Side-chain requirements of a minibinder against a bacterial beta flower protein

The site on this bacterial 4-fold beta flower domain-containing protein posed a mixed chemical problem: a binder had to cover aromatic rings spread over strands and loops while accommodating the hydroxyls, charges and backbone groups among them. All structures were computed rather than measured, so every effect on binding is a prediction.

Target sequence: MNFYDCNGKAIAYLSDDKYIFLFSGKPVAYFSDDAIYGFNGKYLGWFQDGWMIALDGTRVFFTENATGGPMKPMKQMKQMKPMKSMQQMKPMRSMKSMLSLSWSSLSGTLFFEQ

Starting binder sequence: SEEEEDEEEREERRRRRNRRLEKEFQKVADPLIEARRRNGGKLSKEEERELDRAIEENLRRRRQ

Here is the predicted structure of the unmutated complex.
């Protein structure tokens, strides 16, 4: 599963339904259920409706399955791929912010560098 | 053509290599992430170094 930015550029991908890698091969984050954590243990955001969402509720990346939110580039809508269920023990996380219709200012790798 | 077959084989070999490297990283990362969860978000300094080394090693091998 690939994660695309607001310009439709593939920034990162999911490995083994858990680990997020940049296309350079750098591991940058991991899922615990719908929560996204950096390897320093910081809660970065969450995944909802096919979107990777920042803590302020703005949308960072979309996937092929993304629904709602800002208009996606048409060229980046590809064949739907099944997403595997993610089952992990839950680290501490803050309450989810209200979803925004805006793209996040945390573009590119900045989201993972929090 | 023979050129097409070589390119497809090269890409498949790269995909297999990448999957192998990712699994190797996961073997190191999985227990460390679990240990952090159990210990209220904290790792020992040695465990933090081990995680950082695994991240750097994975990246270094991907560039090759």
């Amino acid at each position: 599963m690939n994660f695309y930015d607001c310009n439709g550029k593939a920034i990162a991908y999911l490995s083994d339904d858990k680990y997020i890698f940049l296309f350079s091969g750098k591991p940058v984050a991991y899922f615990s259920d719908d929560a996204i954590y950096g390897f320093n243990g910081k809660y970065l955001g969450w995944f909802q409706d096919g979107w990777m969402i920042a803590l302020d509720g703005t949308r960072v990346f979309f996937t092929e399955n993304a629904t709602g939110g800002p208009m996606k580039p048409m060229k980046q809508m590809k064949q739907m791929k099944p997403m595997k269920s993610m089952q992990q023990m839950k680290p501490m996380r803050s309450m989810k912010s209200m979803l925004s219709l805006s793209w996040s200012s945390l573009s590119g790798t900045l989201f993972f560098e929090q | 053509s023979e050129e097409e077959e070589d390119e497809e084989e090269r890409e498949e070999r790269r995909r297999r290599r990448n999957r192998r490297l990712e699994k190797e990283f996961q073997k190191v990362a999985d227990p460390l992430i679990e240990a952090r969860r159990r210990n209220g978000g904290k790792l020992s300094k040695e465990e933090e170094r081990e995680l950082d080394r695994a991240i750097e090693e994975n990246l270094r091998r991907r560039r090759q």

The 64-residue minibinder met the site through positions 22 to 36 of its first helix and 51 to 62 of its second. Each candidate was made from the running best, initially the starting design. Mutated residues belong to the binder, and their contact partners to the target.

1. Phenylalanine 25 to tryptophan was paired with isoleucine 55 to valine. Phe25 had rested against target Tyr19, Phe21, Pro27 and Phe39, and Ile55 against Pro27 and Phe39. The prediction: a worse binder. No reliable pose emerged, but enlarging one residue while shortening the other may have spoiled their shared packing.

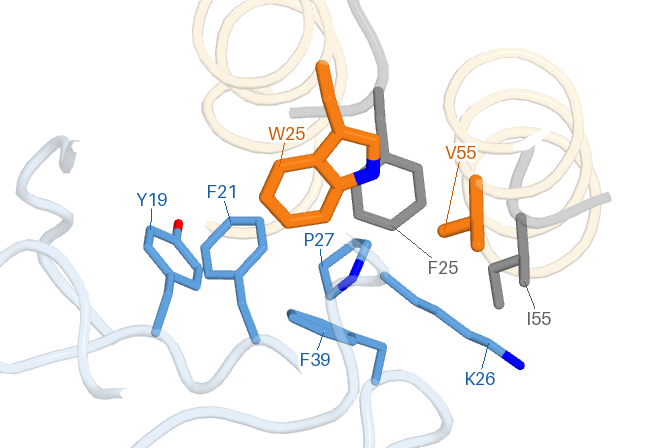
Phenylalanine 25 to tryptophan and isoleucine 55 to valine (old side chains gray, new orange), with target Tyr19, Phe21, Pro27 and Phe39 (blue). Here and below, any dashes link polar atoms that lie close in one sampled model; only those that persist from model to model count as bonds in the text.

2. Arginine 36 to threonine accompanied arginine 37 to tryptophan. Arg36 had hydrogen-bonded to the target's Phe39 backbone and lain against Asn40 and Gly41; Arg37 only grazed Lys90. Predicted affinity diminished versus the running best. The binder's placement was uncertain, though threonine was plausibly too short to reach that loop.

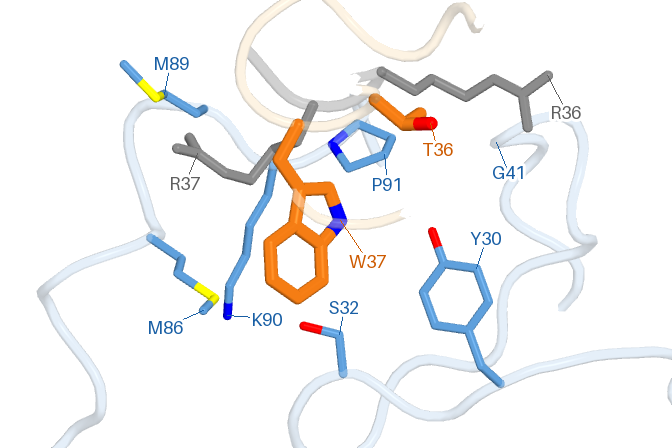
Arginine 36 to threonine and arginine 37 to tryptophan, with target Tyr30, Gly41 and Lys90.

3. Phenylalanine 25 to aspartate altered the residue facing the target's aromatic cluster, and leucine 59 to glutamine the one against Lys26. This candidate was predicted to engage the target far less tightly than the running best. Its contacts were unresolved; burying a carboxylate among nonpolar rings would probably be costly.

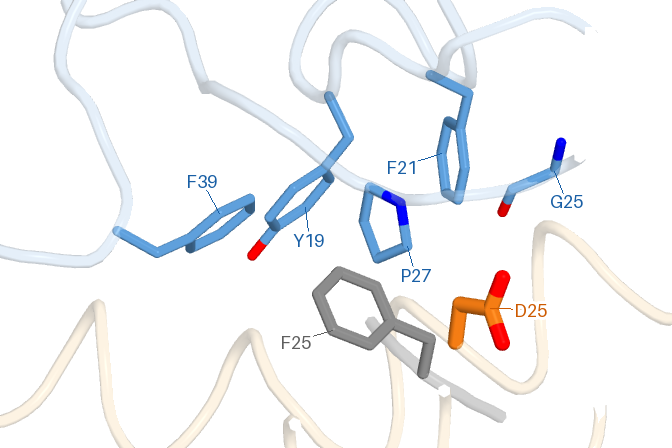
Phenylalanine 25 to aspartate, overlaid on the earlier pose, with target Tyr19, Phe21 and Phe39.

4. Isoleucine 33 to leucine was combined with isoleucine 55 to valine. Ile33 had contacted target Tyr19, Tyr30 and Phe39, sharing the last with Ile55. The variant was expected to bind more weakly than the running best. No dependable pose was obtained. Valine 55, common to this candidate and the first, may have underfilled its space, but was never tested alone.

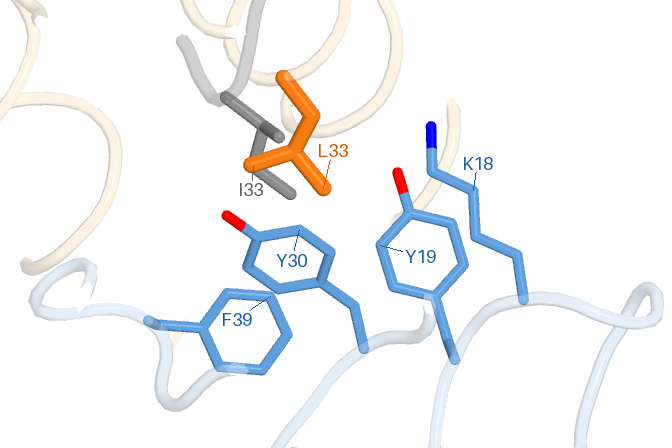
Isoleucine 33 to leucine, with target Tyr19, Tyr30 and Phe39.

5. Arginine 37 to phenylalanine changed a peripheral residue near target Lys90, and leucine 51 to lysine one that leaned on Phe39. The computed result: a far worse binder. The complex could not be modeled with confidence, although a charged amine would likely be a poor replacement for leucine beside that ring.

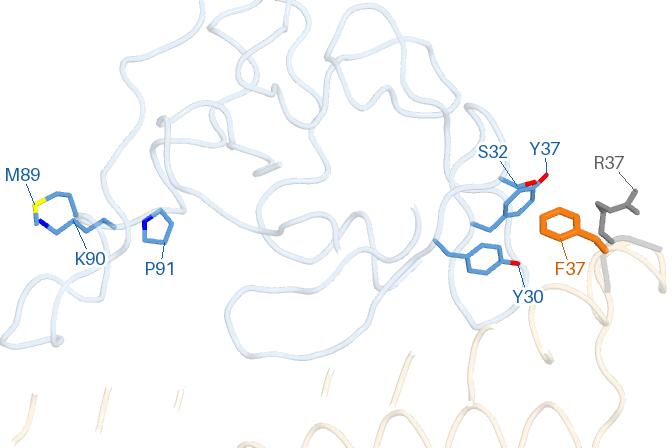
Arginine 37 to phenylalanine, with target Tyr30, Met89 and Lys90.

6. Leucine 51 to phenylalanine came with asparagine 58 to tyrosine. Leu51 had met target Phe39, while Asn58 brushed Phe21, Gly25 and Pro27. Modeled affinity fell far below that of the running best. With no trustworthy pose, crowding by the added rings remained a conjecture.

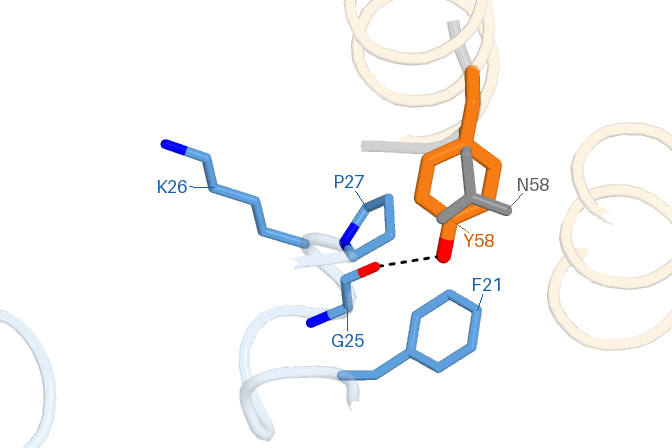
Asparagine 58 to tyrosine, with target Phe21, Gly25 and Pro27.

7. Phenylalanine 25 to methionine and leucine 59 to tryptophan replaced the residues against the aromatic cluster and target Lys26. This binder was predicted to engage about as tightly as the running best, and was not kept. Met25 retained Tyr19, Phe21 and Pro27 but lost Phe39, while Trp59 covered Ser24, Gly25 and Lys26. Binder Arg36 gained a hydrogen bond to Tyr30. Gains and losses may have balanced.

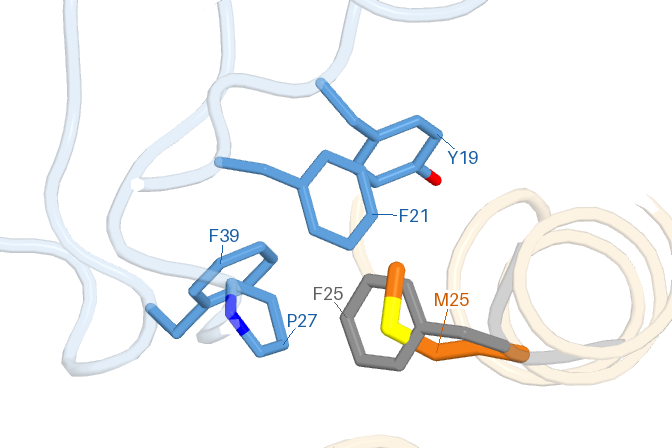
Phenylalanine 25 to methionine, with target Tyr19, Phe21, Pro27 and Phe39.

8. Phenylalanine 25 to tyrosine and leucine 59 to phenylalanine altered the same contacts, with the cluster and Lys26. Far weaker binding than the running best was expected. No pose was well defined, but the tyrosine hydroxyl may have lacked a partner in nonpolar surroundings.

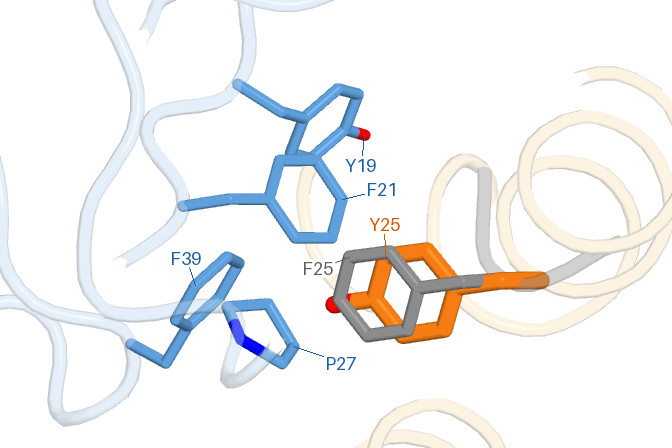
Phenylalanine 25 to tyrosine, overlaid on the earlier pose, with target Tyr19, Phe21 and Phe39.

9. Glutamine 26 to isoleucine was joined by leucine 59 to tyrosine. Gln26 had hydrogen-bonded to target Ser15 and contacted Asp16 and Tyr19; Leu59 had touched Lys26. The prediction: a better binder, which became the running best. Ile26 lost the hydrogen bond but kept the packing, and Tyr59 stayed against Lys26. Since the contact partners did not explain the gain, neither mutation could be singled out.

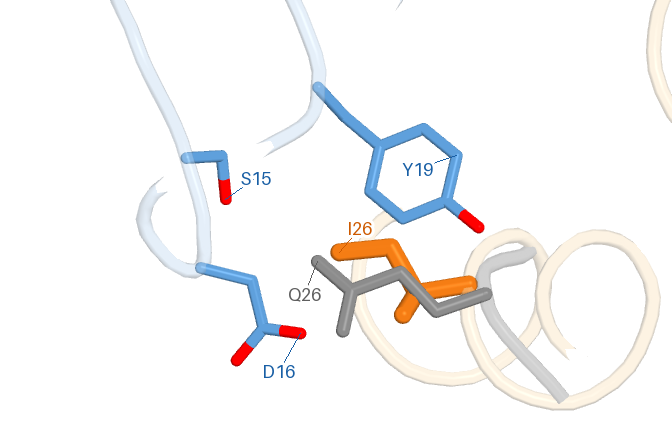
Glutamine 26 to isoleucine, with target Ser15, Asp16 and Tyr19.

10. Glutamate 48 to glutamine and asparagine 58 to threonine both lay in the second helix. Glu48 had made no persistent contact, and Asn58 had only skimmed target Phe21, Gly25 and Pro27. Predicted affinity improved greatly over the running best, and both mutations were carried forward. Gln48 hydrogen-bonded to the Phe39 backbone, and Thr58 settled against Pro27. An amide can donate a hydrogen bond where a carboxylate cannot, and threonine offers proline a methyl group; either may have helped.

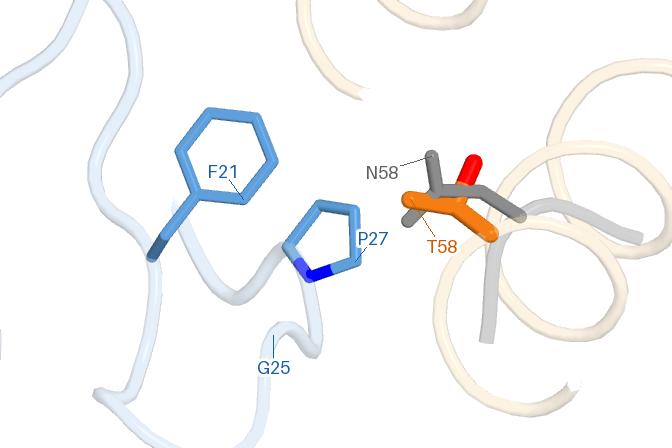
Asparagine 58 to threonine, with target Phe21, Gly25 and Pro27.

11. Isoleucine 26 to glutamate accompanied isoleucine 33 to leucine. In the running best, Ile26 touched target Asp16 and Tyr19, and Ile33 touched Tyr30 and Phe39. The candidate was modeled to engage about as tightly, and was set aside. Glu26 kept both neighbors despite the like charge of Asp16. Leu33 exchanged Phe39 for Tyr19, and binder Arg36 left Gly41. The retained packing apparently sufficed.

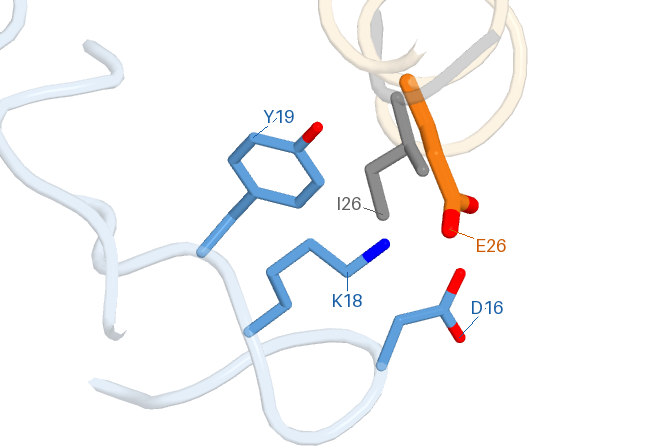
Isoleucine 26 to glutamate, with the old binder overlaid on the new pose, near target Asp16 and Tyr19.

12. Isoleucine 26 to phenylalanine was paired with arginine 36 to methionine. Ile26 had contacted target Asp16 and Tyr19, and Arg36 the Phe39 backbone and Gly41. Expected binding was on par with the running best, which stood. Phe26 added Ser15 and Phe21, whereas Met36 lost the hydrogen bond and made only glancing contacts. Broader packing possibly offset that loss.

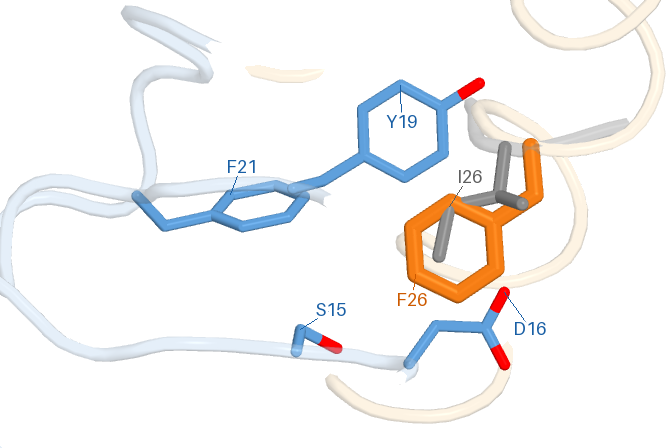
Isoleucine 26 to phenylalanine, with target Ser15, Asp16, Tyr19 and Phe21.

13. Aspartate 30 to leucine came with arginine 36 to tyrosine. Asp30, though close to target Asp16, had formed a salt bridge with Lys18 and hydrogen bonds with Tyr19; Arg36 had bonded to the Phe39 backbone. The computed outcome: a far worse binder. Tyr36 bonded to the Phe39 and Gly41 backbones, but Leu30 scarcely reached Lys18 or Tyr19, and binder Phe25 and Ala29 also lost Tyr19. Removal of the aspartate's polar network seemed the likelier cause.

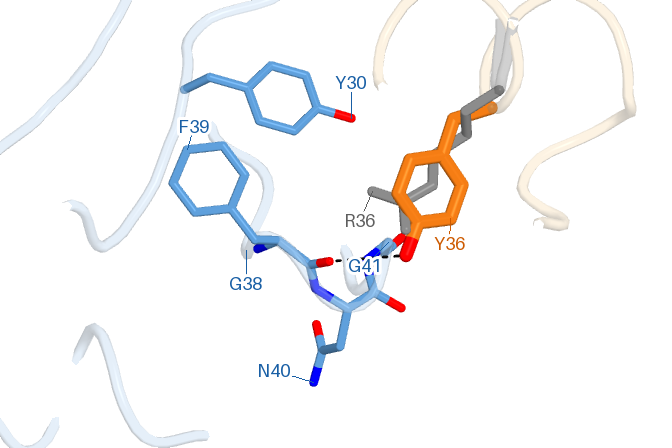
Arginine 36 to tyrosine, with target Phe39, Asn40 and Gly41.

14. Glutamate 22 to isoleucine was combined with leucine 51 to glycine. Glu22 had hydrogen-bonded to target Tyr13 and Ser15 and touched Phe21; Leu51 had rested on Phe39. Predicted affinity dropped steeply versus the running best. The binder adopted a different pose, with Ile22 against Tyr19, Phe21, Pro27, Phe39 and Met86, and Gly51 without a stable partner. Losing anchors on both helices probably undermined the original arrangement.

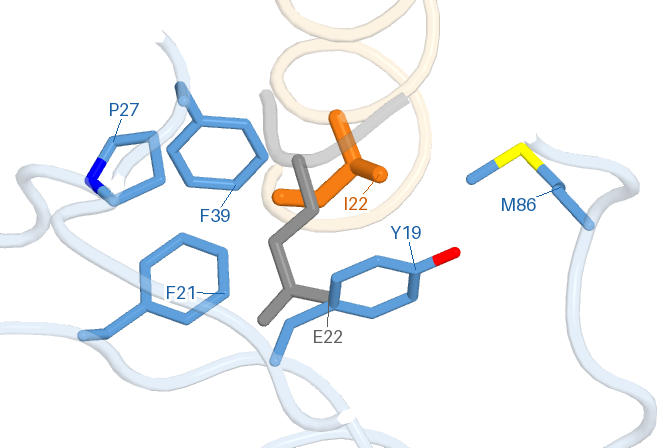
Glutamate 22 to isoleucine, with the old binder overlaid on the new pose, near target Tyr19, Phe21 and Met86.

15. Isoleucine 26 to glutamate and isoleucine 33 to threonine changed the residues facing target Asp16 and Tyr19, and Tyr30 and Phe39, respectively. This binder was predicted to engage about as tightly as the running best, which was retained. Glu26 hydrogen-bonded to Ser15 while sitting near the negative Asp16. Thr33 kept Tyr30, lost Phe39 and hydrogen-bonded to Lys18. The polar contacts may have compensated for repulsion and lost packing.

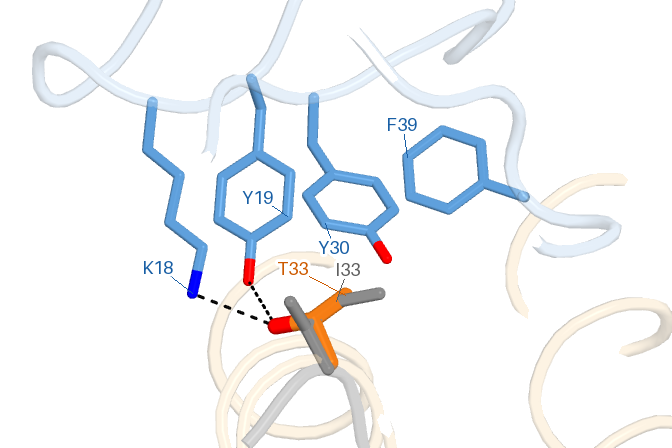
Isoleucine 33 to threonine, with the old binder overlaid on the new pose, near target Lys18 and Tyr30.

16. Alanine 29 to valine accompanied arginine 62 to glutamate. Ala29 had sat against target Tyr19, while Arg62 had hydrogen-bonded to Tyr13 and touched Gly25. The variant was expected to bind far more weakly than the running best. The pose shifted; Val29 still met Tyr19, but Glu62 merely brushed Ser24. The lost hydrogen bond, extra bulk at position 29, or both could have been responsible.

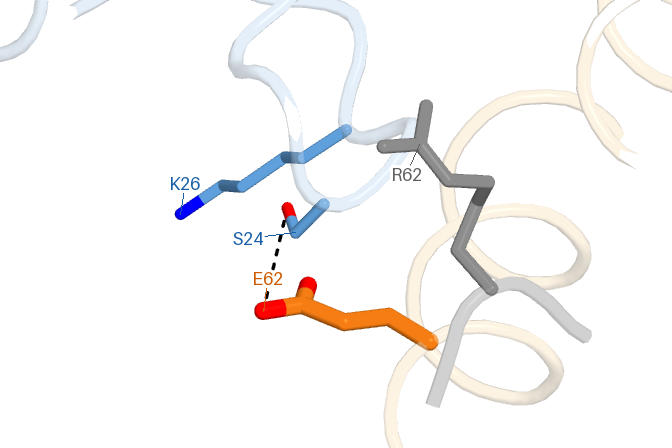
Arginine 62 to glutamate, with the old binder overlaid on the new pose, near target Ser24 and Lys26.

17. Isoleucine 26 to phenylalanine was joined by glutamine 48 to glutamate. Ile26 had touched target Asp16 and Tyr19, and Gln48 had bonded to the Phe39 backbone. The prediction: essentially no change in binding, so neither was kept. Phe26 added Ser15 and Phe21, while Glu48 disengaged. Binder Ile33 gained Tyr19, Phe25 lost Phe21, and Asp30 no longer lay near Asp16. Either these adjustments covered the lost bond, or Thr58 had supplied much of the gain in candidate 10.

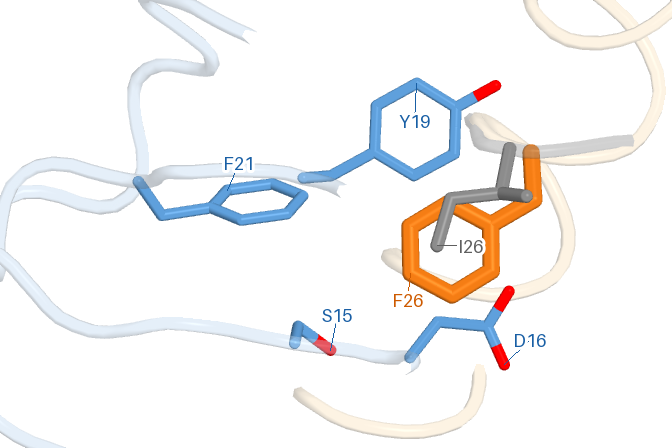
Isoleucine 26 to phenylalanine, with the old binder overlaid on the new pose, near target Ser15, Tyr19 and Phe21.

18. Alanine 29 to methionine came with isoleucine 33 to methionine. Ala29 had contacted target Tyr19, and Ile33 had contacted Tyr30 and Phe39. Computed affinity diminished versus the running best. Met29 additionally reached Phe39, and Met33 traded Phe39 for Tyr19. Binder Arg36 lost Gly41 and Gln48 lost its backbone bond, suggesting that the longer side chains disturbed the fit against this loop.

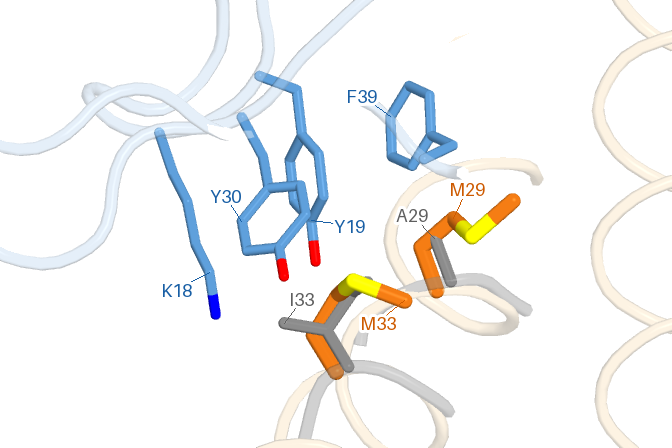
Alanine 29 to methionine and isoleucine 33 to methionine, with target Tyr19, Tyr30 and Phe39.

The best design overall was candidate 10, carrying glutamine 26 to isoleucine, glutamate 48 to glutamine, asparagine 58 to threonine and leucine 59 to tyrosine. It had a confidently modeled interface and was predicted to bind far better than the start.

Final binder sequence: SEEEEDEEEREERRRRRNRRLEKEFIKVADPLIEARRRNGGKLSKEEQRELDRAIEETYRRRRQ

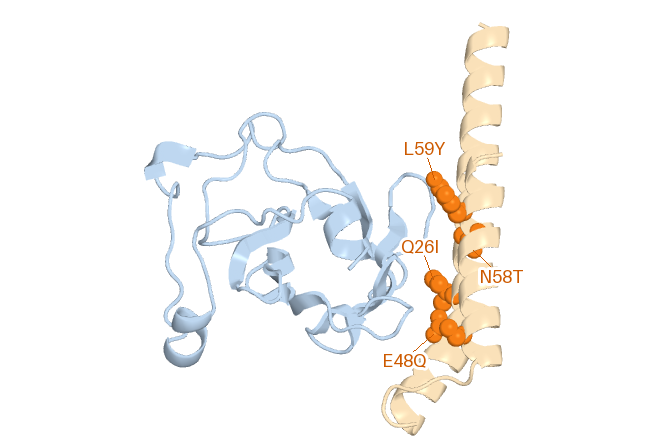
The final complex, with the target pale blue, the binder pale orange and side chains differing from the start as orange spheres.

The predictions favored a closely fitted nonpolar center, with binder Phe25, a small Ala29, Leu51, Ile55 and Thr58 covering target Tyr19, Phe21, Pro27 and Phe39. Around it they favored polar anchors on the binder: Glu22 to target Tyr13 and Ser15, Asp30 to Lys18 and Tyr19, and Arg62 to Tyr13. The backbone bonds made by binder Arg36 and Gln48 appeared more replaceable. Position 26 accepted isoleucine, phenylalanine or glutamate, position 33 isoleucine, leucine or threonine, and position 59 tyrosine or tryptophan. Disfavored candidates carried polar or larger residues at 25, bulk at 29, lysine, phenylalanine or glycine at 51, or valine at 55, or lacked an anchor at 22, 30 or 62. Because mutations always came in pairs, these assignments to single positions remained inferences.